# Shaping an antibody interface on TrmB

The antibody Fv studied here covers a mixed surface on the sugar-specific transcriptional regulator TrmB: the charged end of a helix and the loop after it, neighboring strands, part of another helix, and a loop near the start of the chain. All structures and changes in binding described here come from computation, not measurement.

Target sequence: MITQQKPAVDIPTDLRSPQAKLIYLFLSMNGTTSISELQDGLNMKKISLYSILKTLEKDDMVSKDGERYALA

Starting antibody: VH: QVQLVQSGAEVKKPGSSVKVSCKASGGTSTNVQDSWVRQAPGQGLEYLGWINGLSGLEKYNEKFKGRVTITADKSTSTAYMELSSLRSEDTAVYYCARRDYVSGPSGVGPEYWGQGTMVTVSS VL: DVVMTQSPLSLPVTLGQPASISCRSSQSHLDSDGSSYLYWFQQRPGQSPRRLIYKVSNLDSGVPDRFSGSGSGTDFTLKISRVEAEDVGVYYCMQRRQEPRTFGQGTKLEIK

Modelled complex:
Amino acid sequence: MITQQKPAVDIPTDLRSPQAKLIYLFLSMNGTTSISELQDGLNMKKISLYSILKTLEKDDMVSKDGERYALA
Amino acid sequence: QVQLVQSGAEVKKPGSSVKVSCKASGGTSTNVQDSWVRQAPGQGLEYLGWINGLSGLEKYNEKFKGRVTITADKSTSTAYMELSSLRSEDTAVYYCARRDYVSGPSGVGPEYWGQGTMVTVSS
Amino acid sequence: DVVMTQSPLSLPVTLGQPASISCRSSQSHLDSDGSSYLYWFQQRPGQSPRRLIYKVSNLDSGVPDRFSGSGSGTDFTLKISRVEAEDVGVYYCMQRRQEPRTFGQGTKLEIK
């Protein structure tokens, strides 16, 4: 019997910050997202968002698309 | 382990198009990045662009703007690269590569490469 | 486009001796950790490229520890502490700080 396998959003194992996990999950569920949408959805300050997004970009997990961000 | 198998070699005339496929097997990840790189005979590597299969985000090398289209079909685990308005300078081996963000301990994830597809453009 | 310049382009080495390959980026103000966007690839004769080092200095899975990467800013180095016969091939640096991602010209490593 083939086990039915749903698409799942797994968090990369080395992504340890709770805030980074939340940003990653938000992007995985909402697609291309602005900084304002992230701020409103996660109740995080922009300076924190920019800092964490830069870290995710360094790992090629996130890429900027104009003024918005998406999983890369 | 994931394997990437590309479609076979093609011989094309100038002005035509080619579409190369890259089928992945052995993986279940949805958050993957598929990239395309080419290598002309005796030359180095040149990036064409990439697509993320989950987000749909695409990035292209502007050198090829308007001529390259990269797509992904989740249902068949297959990525495609189409190059139009072919010129003799487009003769190269075309590689696909995949990064899988789910299974890697580093946050970079493992990277897999297809075997390459030779595309020859000649009159 | 960011131009990646490798040196030397041809590197004959005696077995068991060290090898060093330089890579320089044309982007003069990569951020202070721009080194995180620098990768090294190996292409053995007749094979597809293989990622060797990611984020300047991290060895990919299955890469022997005789390989190392270093550098920052615009200048990066790949080193092999003791060259073995299996190391023959072409080595490329690649940046992905700025789209499009770009490779160096390649350094062909061969045994004397």

Antibody residues carry H: for the heavy chain or L: for the light chain, and target residues have no prefix. Numbering runs sequentially along each chain. Each mutant is made from, and compared with, the current lead, meaning the best design so far.

## The light chain against the K54–D60 stretch

We begin in CDR-L1 with D to W at position L:31, where the aspartate only grazes K54. In the prediction, this mutation appears to compromise binding severely. The mutant has no reliable bound arrangement to inspect, but a bulky, uncharged indole is plausibly a poor substitute for a small acid beside a lysine.

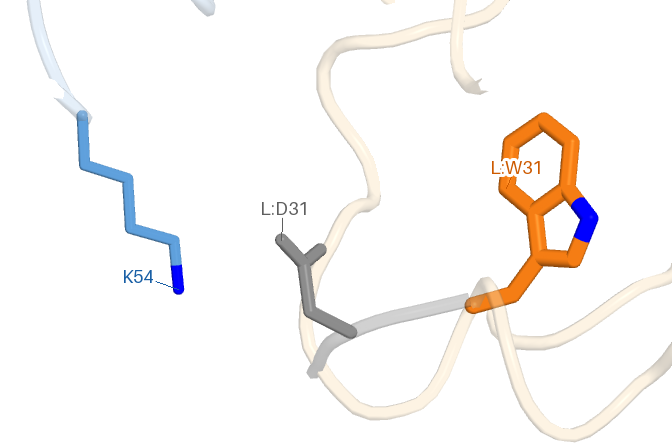
D to W at position L:31 is overlaid on the earlier pose near K54, with the old side chain gray, the new one orange and target residues blue. Here and below, any dashes link polar atoms that lie close in one sampled model; the text counts only contacts that most of the models share.

In CDR-L3, consider R to S at position L:96. The arginine hydrogen-bonds to the backbones of E57 and K58, rests against D60 and forms a salt bridge with it. The computed result is a large regression from the current lead. How the mutant docks is uncertain. Arginine can engage several oxygens at once, and serine probably lacks both the reach and the charge to stand in.

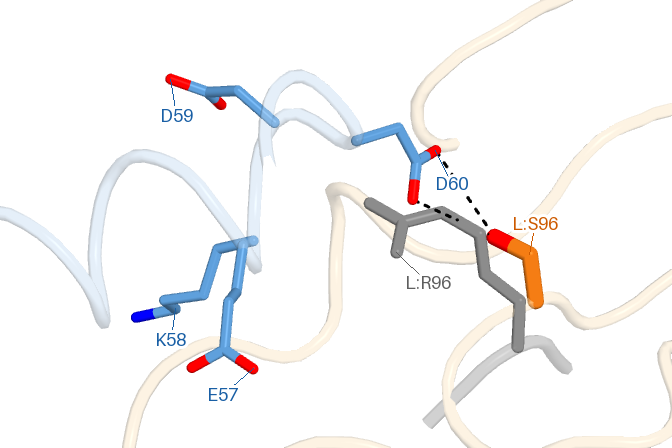
R to S at position L:96 is shown with E57, K58, D59 and D60.

The same loop takes R to T at position L:101, replacing another arginine that forms a salt bridge with D60. Scoring this mutation suggests poorer predicted binding, so the starting design remains the current lead. The threonine makes no steady contact. L:Y37 gains hydrogen bonds to the E57 and K58 backbones and L:Y39 to D60, while H:Q33, H:Y101 and L:R96 lose hydrogen bonds. The new neutral contacts apparently cannot make up for the losses.

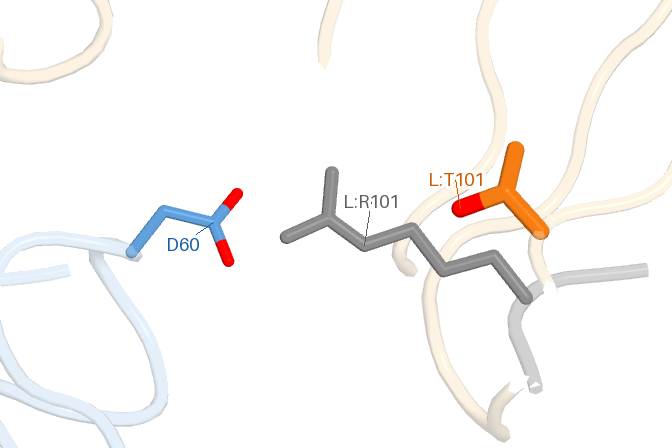
R to T at position L:101 is shown with D60.

## CDR-H3 and CDR-H2 along the loop and strands

Moving to CDR-H3, we have G to S at position H:104, where the glycine just brushes T13. With serine installed, the antibody is expected to be a superior binder, and this mutant becomes the current lead. Serine also only brushes T13. Elsewhere, L:D33 gains packing against K54 and H:Y101 loses a hydrogen bond to D60. These contacts do not clearly explain the gain, though replacing a flexible glycine may steady the loop.

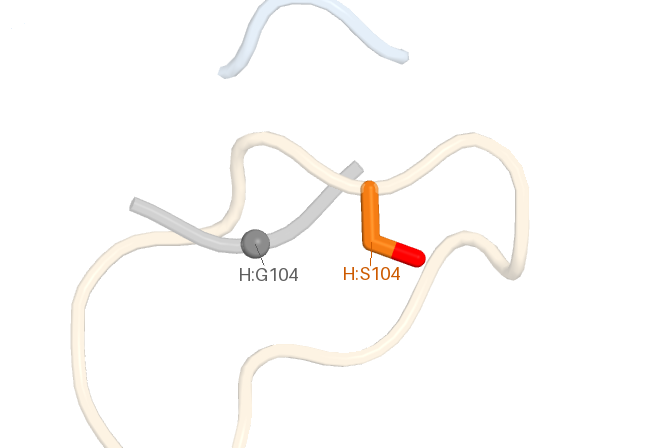
G to S at position H:104 is shown, with no target residue close enough to draw.

In CDR-H2, S to L at position H:55 replaces a serine that lies against L71 and hydrogen-bonds to its backbone. The mutation makes predicted binding much weaker. No dependable model of the complex emerges. Leucine's side chain cannot form that hydrogen bond, and it may be too large to sit so close to the strand.

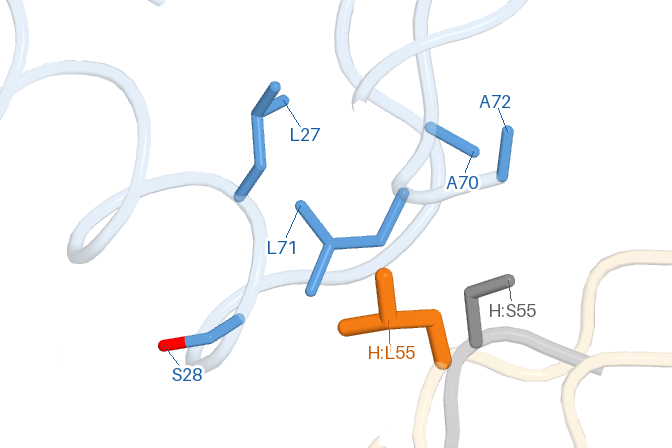
S to L at position H:55 is overlaid on the earlier pose with L27, S28, A70, L71 and A72.

Back in CDR-H3, S to D at position H:104 changes the serine that skims T13. In the prediction, this appears to compromise binding, so serine stays. The aspartate likewise skims T13, and H:N31 gains a hydrogen bond to the D10 backbone. However, H:Q33 loses its hydrogen bond to D60, and H:L57 comes away from S63 and D65. An acid may be unwelcome near a target loop that carries D10 and D14.

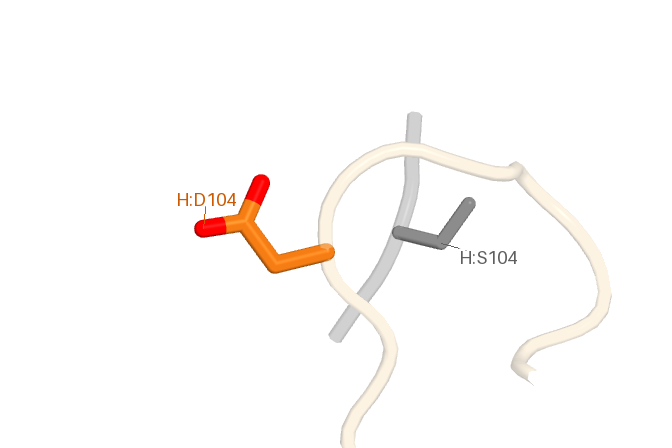
S to D at position H:104 is shown, with no target residue close enough to draw.

Next door is S to N at position H:103, another serine in marginal contact with T13. The computed result is essentially no change from the current lead, which is kept. Asparagine is just as marginal and other contacts hold, suggesting that either small polar residue fits here.

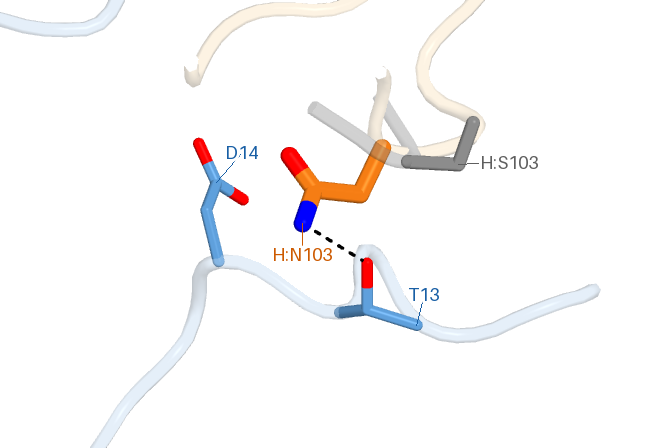
S to N at position H:103 is shown with T13 and D14.

Now take N to F at position H:52 in CDR-H2. The asparagine nestles against L71 and A72 and hydrogen-bonds to the A72 backbone. Scoring the mutation suggests far poorer predicted binding. The mutant cannot be placed on the target with confidence. Although L71 and A72 have nonpolar side chains, this site seems to need a partner for their polar backbone, which a phenyl ring cannot supply.

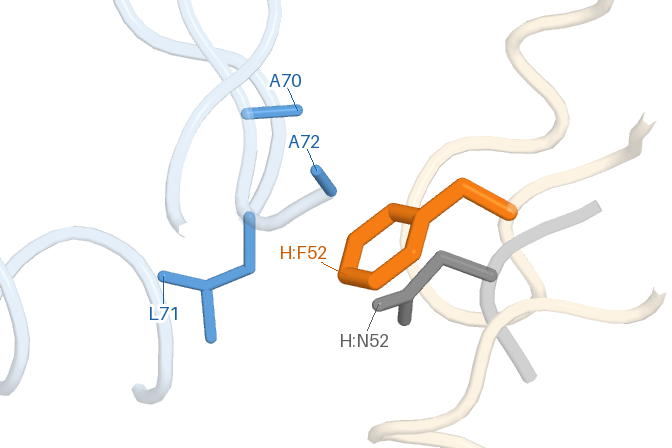
N to F at position H:52 is shown with A70, L71 and A72.

## D60 and its flanks

R to E at position H:99 alters a CDR-H3 arginine that engages D60 through packing, a salt bridge and a hydrogen bond to its backbone. With glutamate installed, the antibody is expected to be a greatly inferior binder. Its bound position is unresolved, but repulsion is a likely cause, since the mutation points one acid toward another.

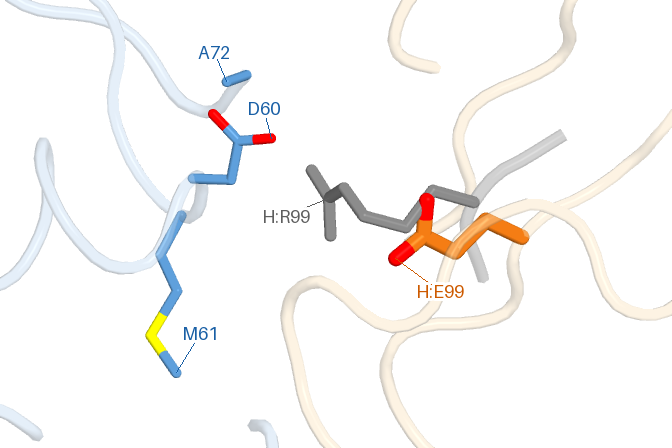
R to E at position H:99 is shown with D60, M61 and A72.

On the light-chain flank comes D to W at position L:33. In the current lead, this CDR-L1 aspartate lies against K54 and K58 and forms salt bridges with both. The mutation makes modelled binding far weaker. There is no trustworthy complex to examine, though tryptophan gives up the charge pairing and may also crowd the helix.

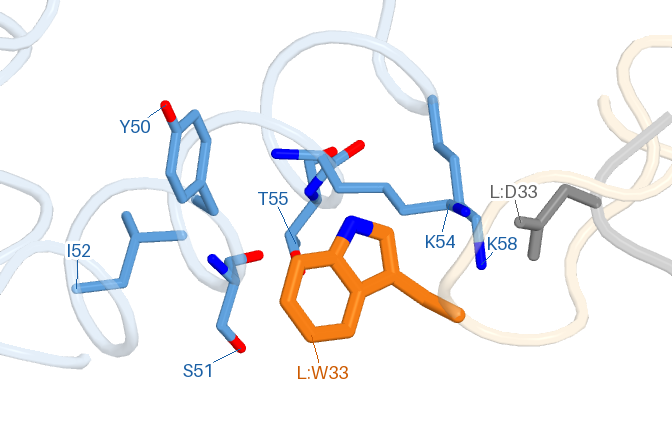
D to W at position L:33 is overlaid on the earlier pose, with target residues including S51, K54, T55 and K58.

In CDR-H1, N to F at position H:31 replaces an asparagine that hydrogen-bonds to Y24. By the calculation, this appears to compromise binding badly. No convincing docked structure results. The phenyl ring cannot keep the bond to the tyrosine, and its extra bulk may add to the cost.

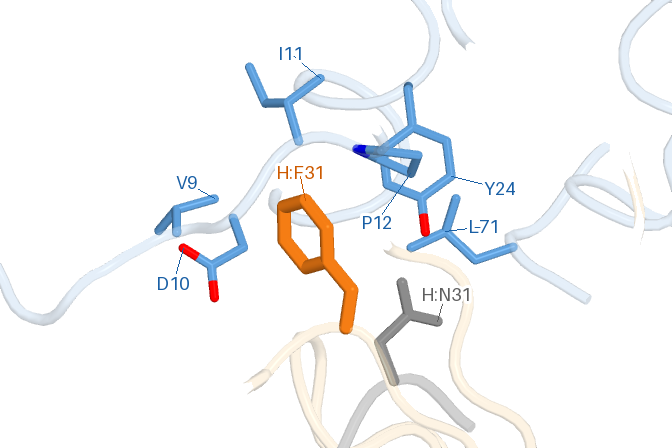
N to F at position H:31 is shown with V9, D10, I11, P12, Y24 and L71.

R to N at position H:99 returns to the arginine that pairs with D60 and bonds to its backbone. The predicted result is a regression from the current lead. Asparagine scarcely reaches D60. The H:S106 backbone gains a hydrogen bond to D14, while L:D33 loses its packing against K54. A neutral residue brings no repulsion, so the loss suggests that arginine contributes through its own reach and charge.

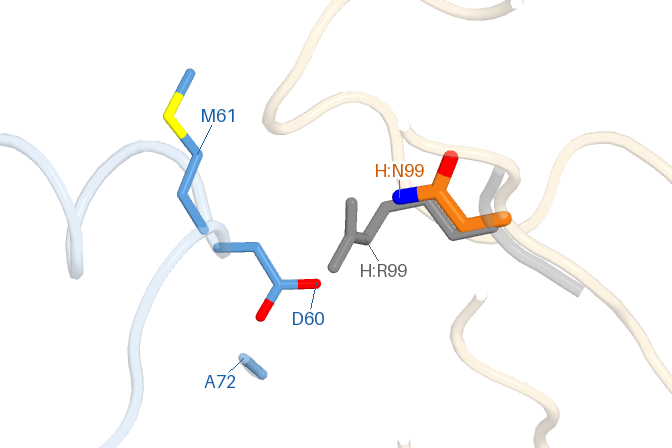
R to N at position H:99 is shown with D60, M61 and A72.

## CDR-H1 and the contacts at K54, D60 and A72

D to Y at position H:34 changes a CDR-H1 residue with no consistent target contact. Scoring this mutation suggests better predicted binding, and H:Y34 joins H:S104 in the current lead. The tyrosine makes no consistent contact either. H:S103 now rests against T13, while packing is lost between H:L54 and V9 and between L:D33 and K54. The benefit is presumably indirect, perhaps through support of the loops, but the contacts leave it unexplained.

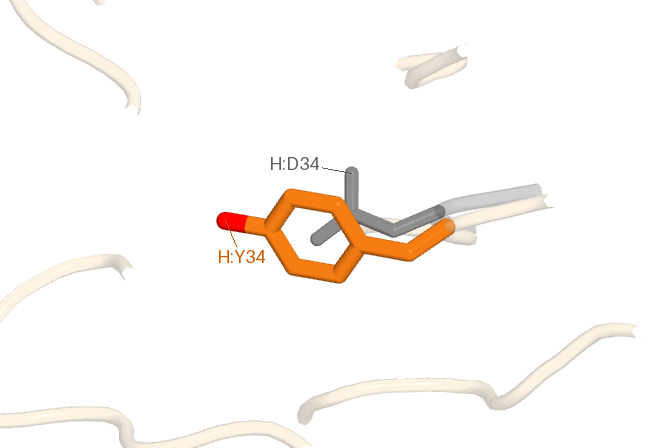
D to Y at position H:34 is shown, with no target residue close enough to draw.

Beside it, Q to L at position H:33 replaces a glutamine that hydrogen-bonds to D60 and leans on A72. With leucine installed, the antibody is predicted to be a far inferior binder. The model settles on no reliable placement. Leucine is similar in size but offers D60 no hydrogen bond, which points to polarity as the missing property.

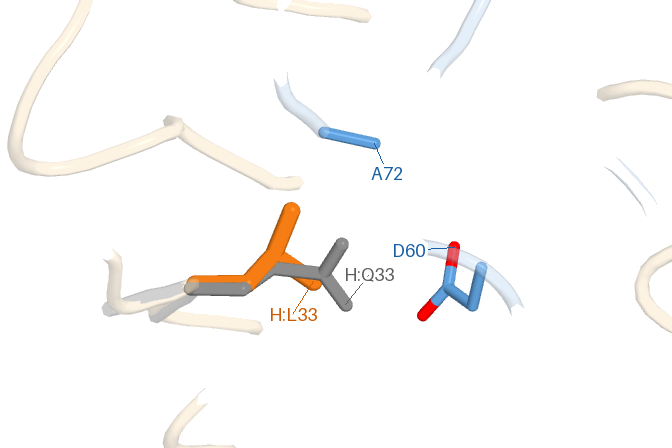
Q to L at position H:33 is overlaid on the earlier pose with D60 and A72.

Consider now R to Q at position H:99. In the current lead, the arginine packs and pairs with D60 and hydrogen-bonds to the backbones of both D60 and A72. The mutation makes computed binding much weaker. Glutamine hardly meets D60, H:Q33 loses its hold on D60 and A72, and H:Y101 parts from M61. New contacts from H:V102 to D10 and from H:S106 to D14 do not compensate. Neither amide seems able to do arginine's job, though the two are tested in different leads and cannot be ranked directly.

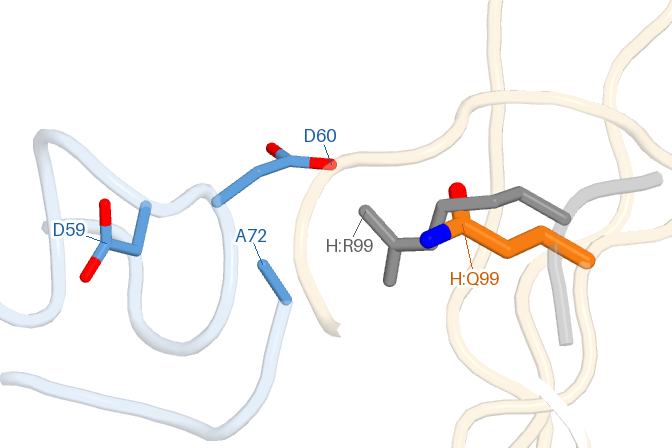
R to Q at position H:99 is shown with D59, D60 and A72.

D to L at position L:31 revisits a CDR-L1 aspartate, which in the current lead forms a salt bridge with K54. The prediction is a steep regression, and the aspartate stays. The mutant's bound geometry is uncertain. Since leucine and tryptophan both fare poorly here, loss of the acid is a likelier shared cause than bulk alone.

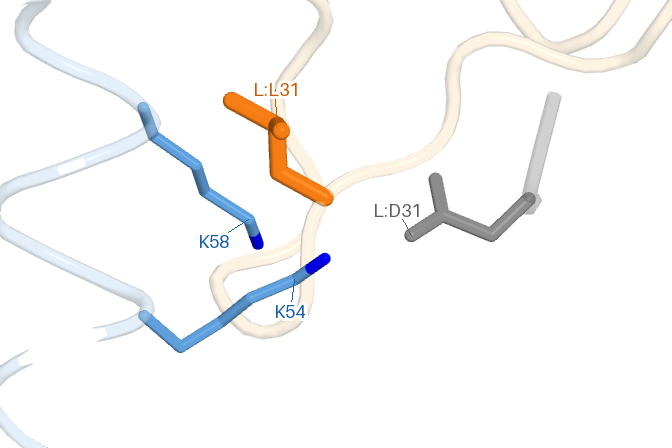
D to L at position L:31 is overlaid on the earlier pose with K54 and K58.

Q to R at position H:33 again replaces the glutamine that bonds to D60 and leans on A72. In the prediction, this appears to boost binding, and H:R33 is carried into the current lead. The arginine forms a salt bridge with D60, keeps the packing against A72 and hydrogen-bonds to its backbone. H:L54 gains packing against S28, and H:Y101 against D10. Meanwhile H:R99 loses its own salt bridge to D60, so the gain may reflect a better arrangement of contacts more than a simple addition of charge.

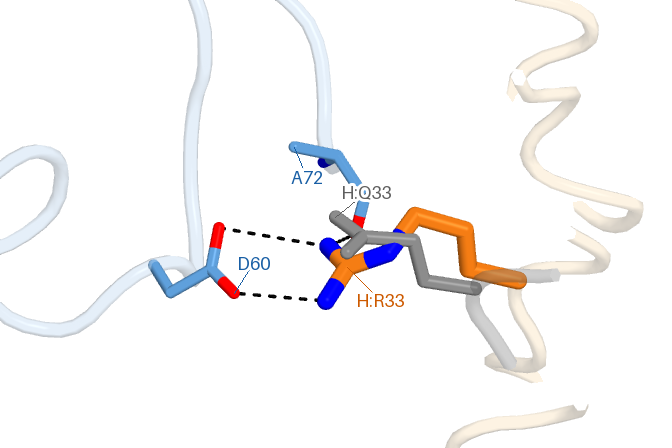
Q to R at position H:33 is shown with D60 and A72.

In this new setting, N to F at position H:52 comes up again. The asparagine still sits against L71 and A72 and bonds to the A72 backbone. Scoring the mutation suggests far poorer predicted binding, leaving the current lead in place. This time the ring can be seen against L71 and A72, without the hydrogen bond. H:R99 regains its salt bridge and H:N31 bonds to the D10 backbone, but H:R33 loses packing against A72, H:Y101 leaves Y24, and H:S103 loses its bond to the I11 backbone. Packing alone seems insufficient at this position.

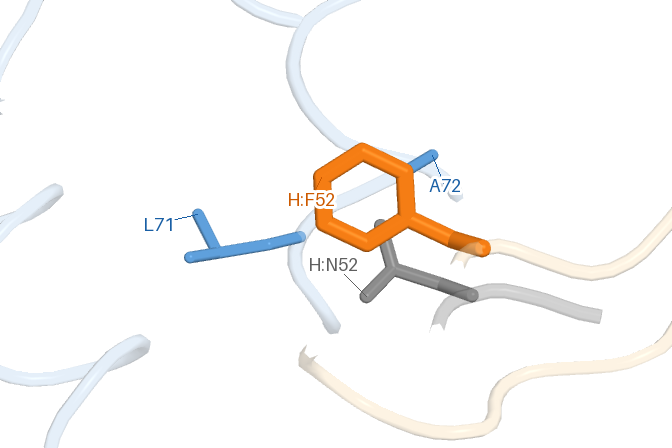
N to F at position H:52 is shown with L71 and A72.

## The whole interface

The best design carries three heavy-chain mutations: G to S at position H:104, D to Y at position H:34 and Q to R at position H:33. It is predicted to bind far better than the starting antibody, and its interface is modelled with confidence.

Final antibody: VH: QVQLVQSGAEVKKPGSSVKVSCKASGGTSTNVRYSWVRQAPGQGLEYLGWINGLSGLEKYNEKFKGRVTITADKSTSTAYMELSSLRSEDTAVYYCARRDYVSSPSGVGPEYWGQGTMVTVSS VL: DVVMTQSPLSLPVTLGQPASISCRSSQSHLDSDGSSYLYWFQQRPGQSPRRLIYKVSNLDSGVPDRFSGSGSGTDFTLKISRVEAEDVGVYYCMQRRQEPRTFGQGTKLEIK

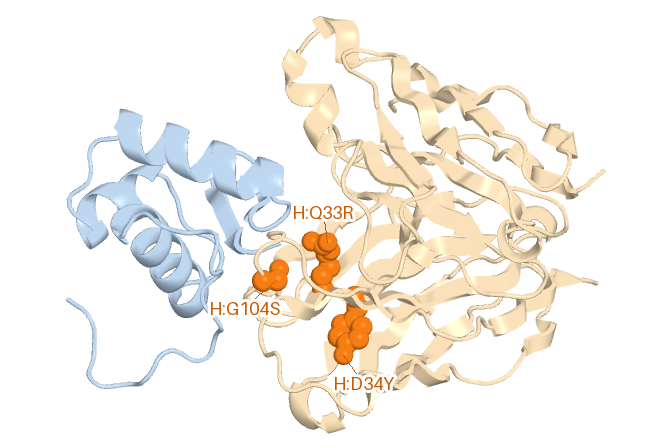
The whole final complex is shown with the target pale blue, the antibody pale orange and the side chains that differ from the start as orange spheres.

Against this surface, the predictions favor long, positive side chains around D60. H:R33, L:R96 and L:R101 form salt bridges with it, while H:R99 bonds to the backbones of D60 and A72. Beside K54 and K58 the preferred charge reverses, with aspartate favored at L:31 and L:33.

The predictions also favor compact hydrogen-bonding residues at H:N31, facing Y24, and at H:N52 and H:S55, facing the A72 and L71 backbones. H:W50, H:L54, H:L57, H:Y101 and L:Y37 supply packing in the model, although no mutant tests them. Away from the main contacts, tyrosine is preferred to aspartate at H:34, and serine to glycine or aspartate at H:104, while H:103 accepts serine or asparagine.

The changes to avoid, according to the predictions, are shortening or reversing the charge of the arginines around D60, and trading a hydrogen bond or salt bridge for a hydrophobic side chain.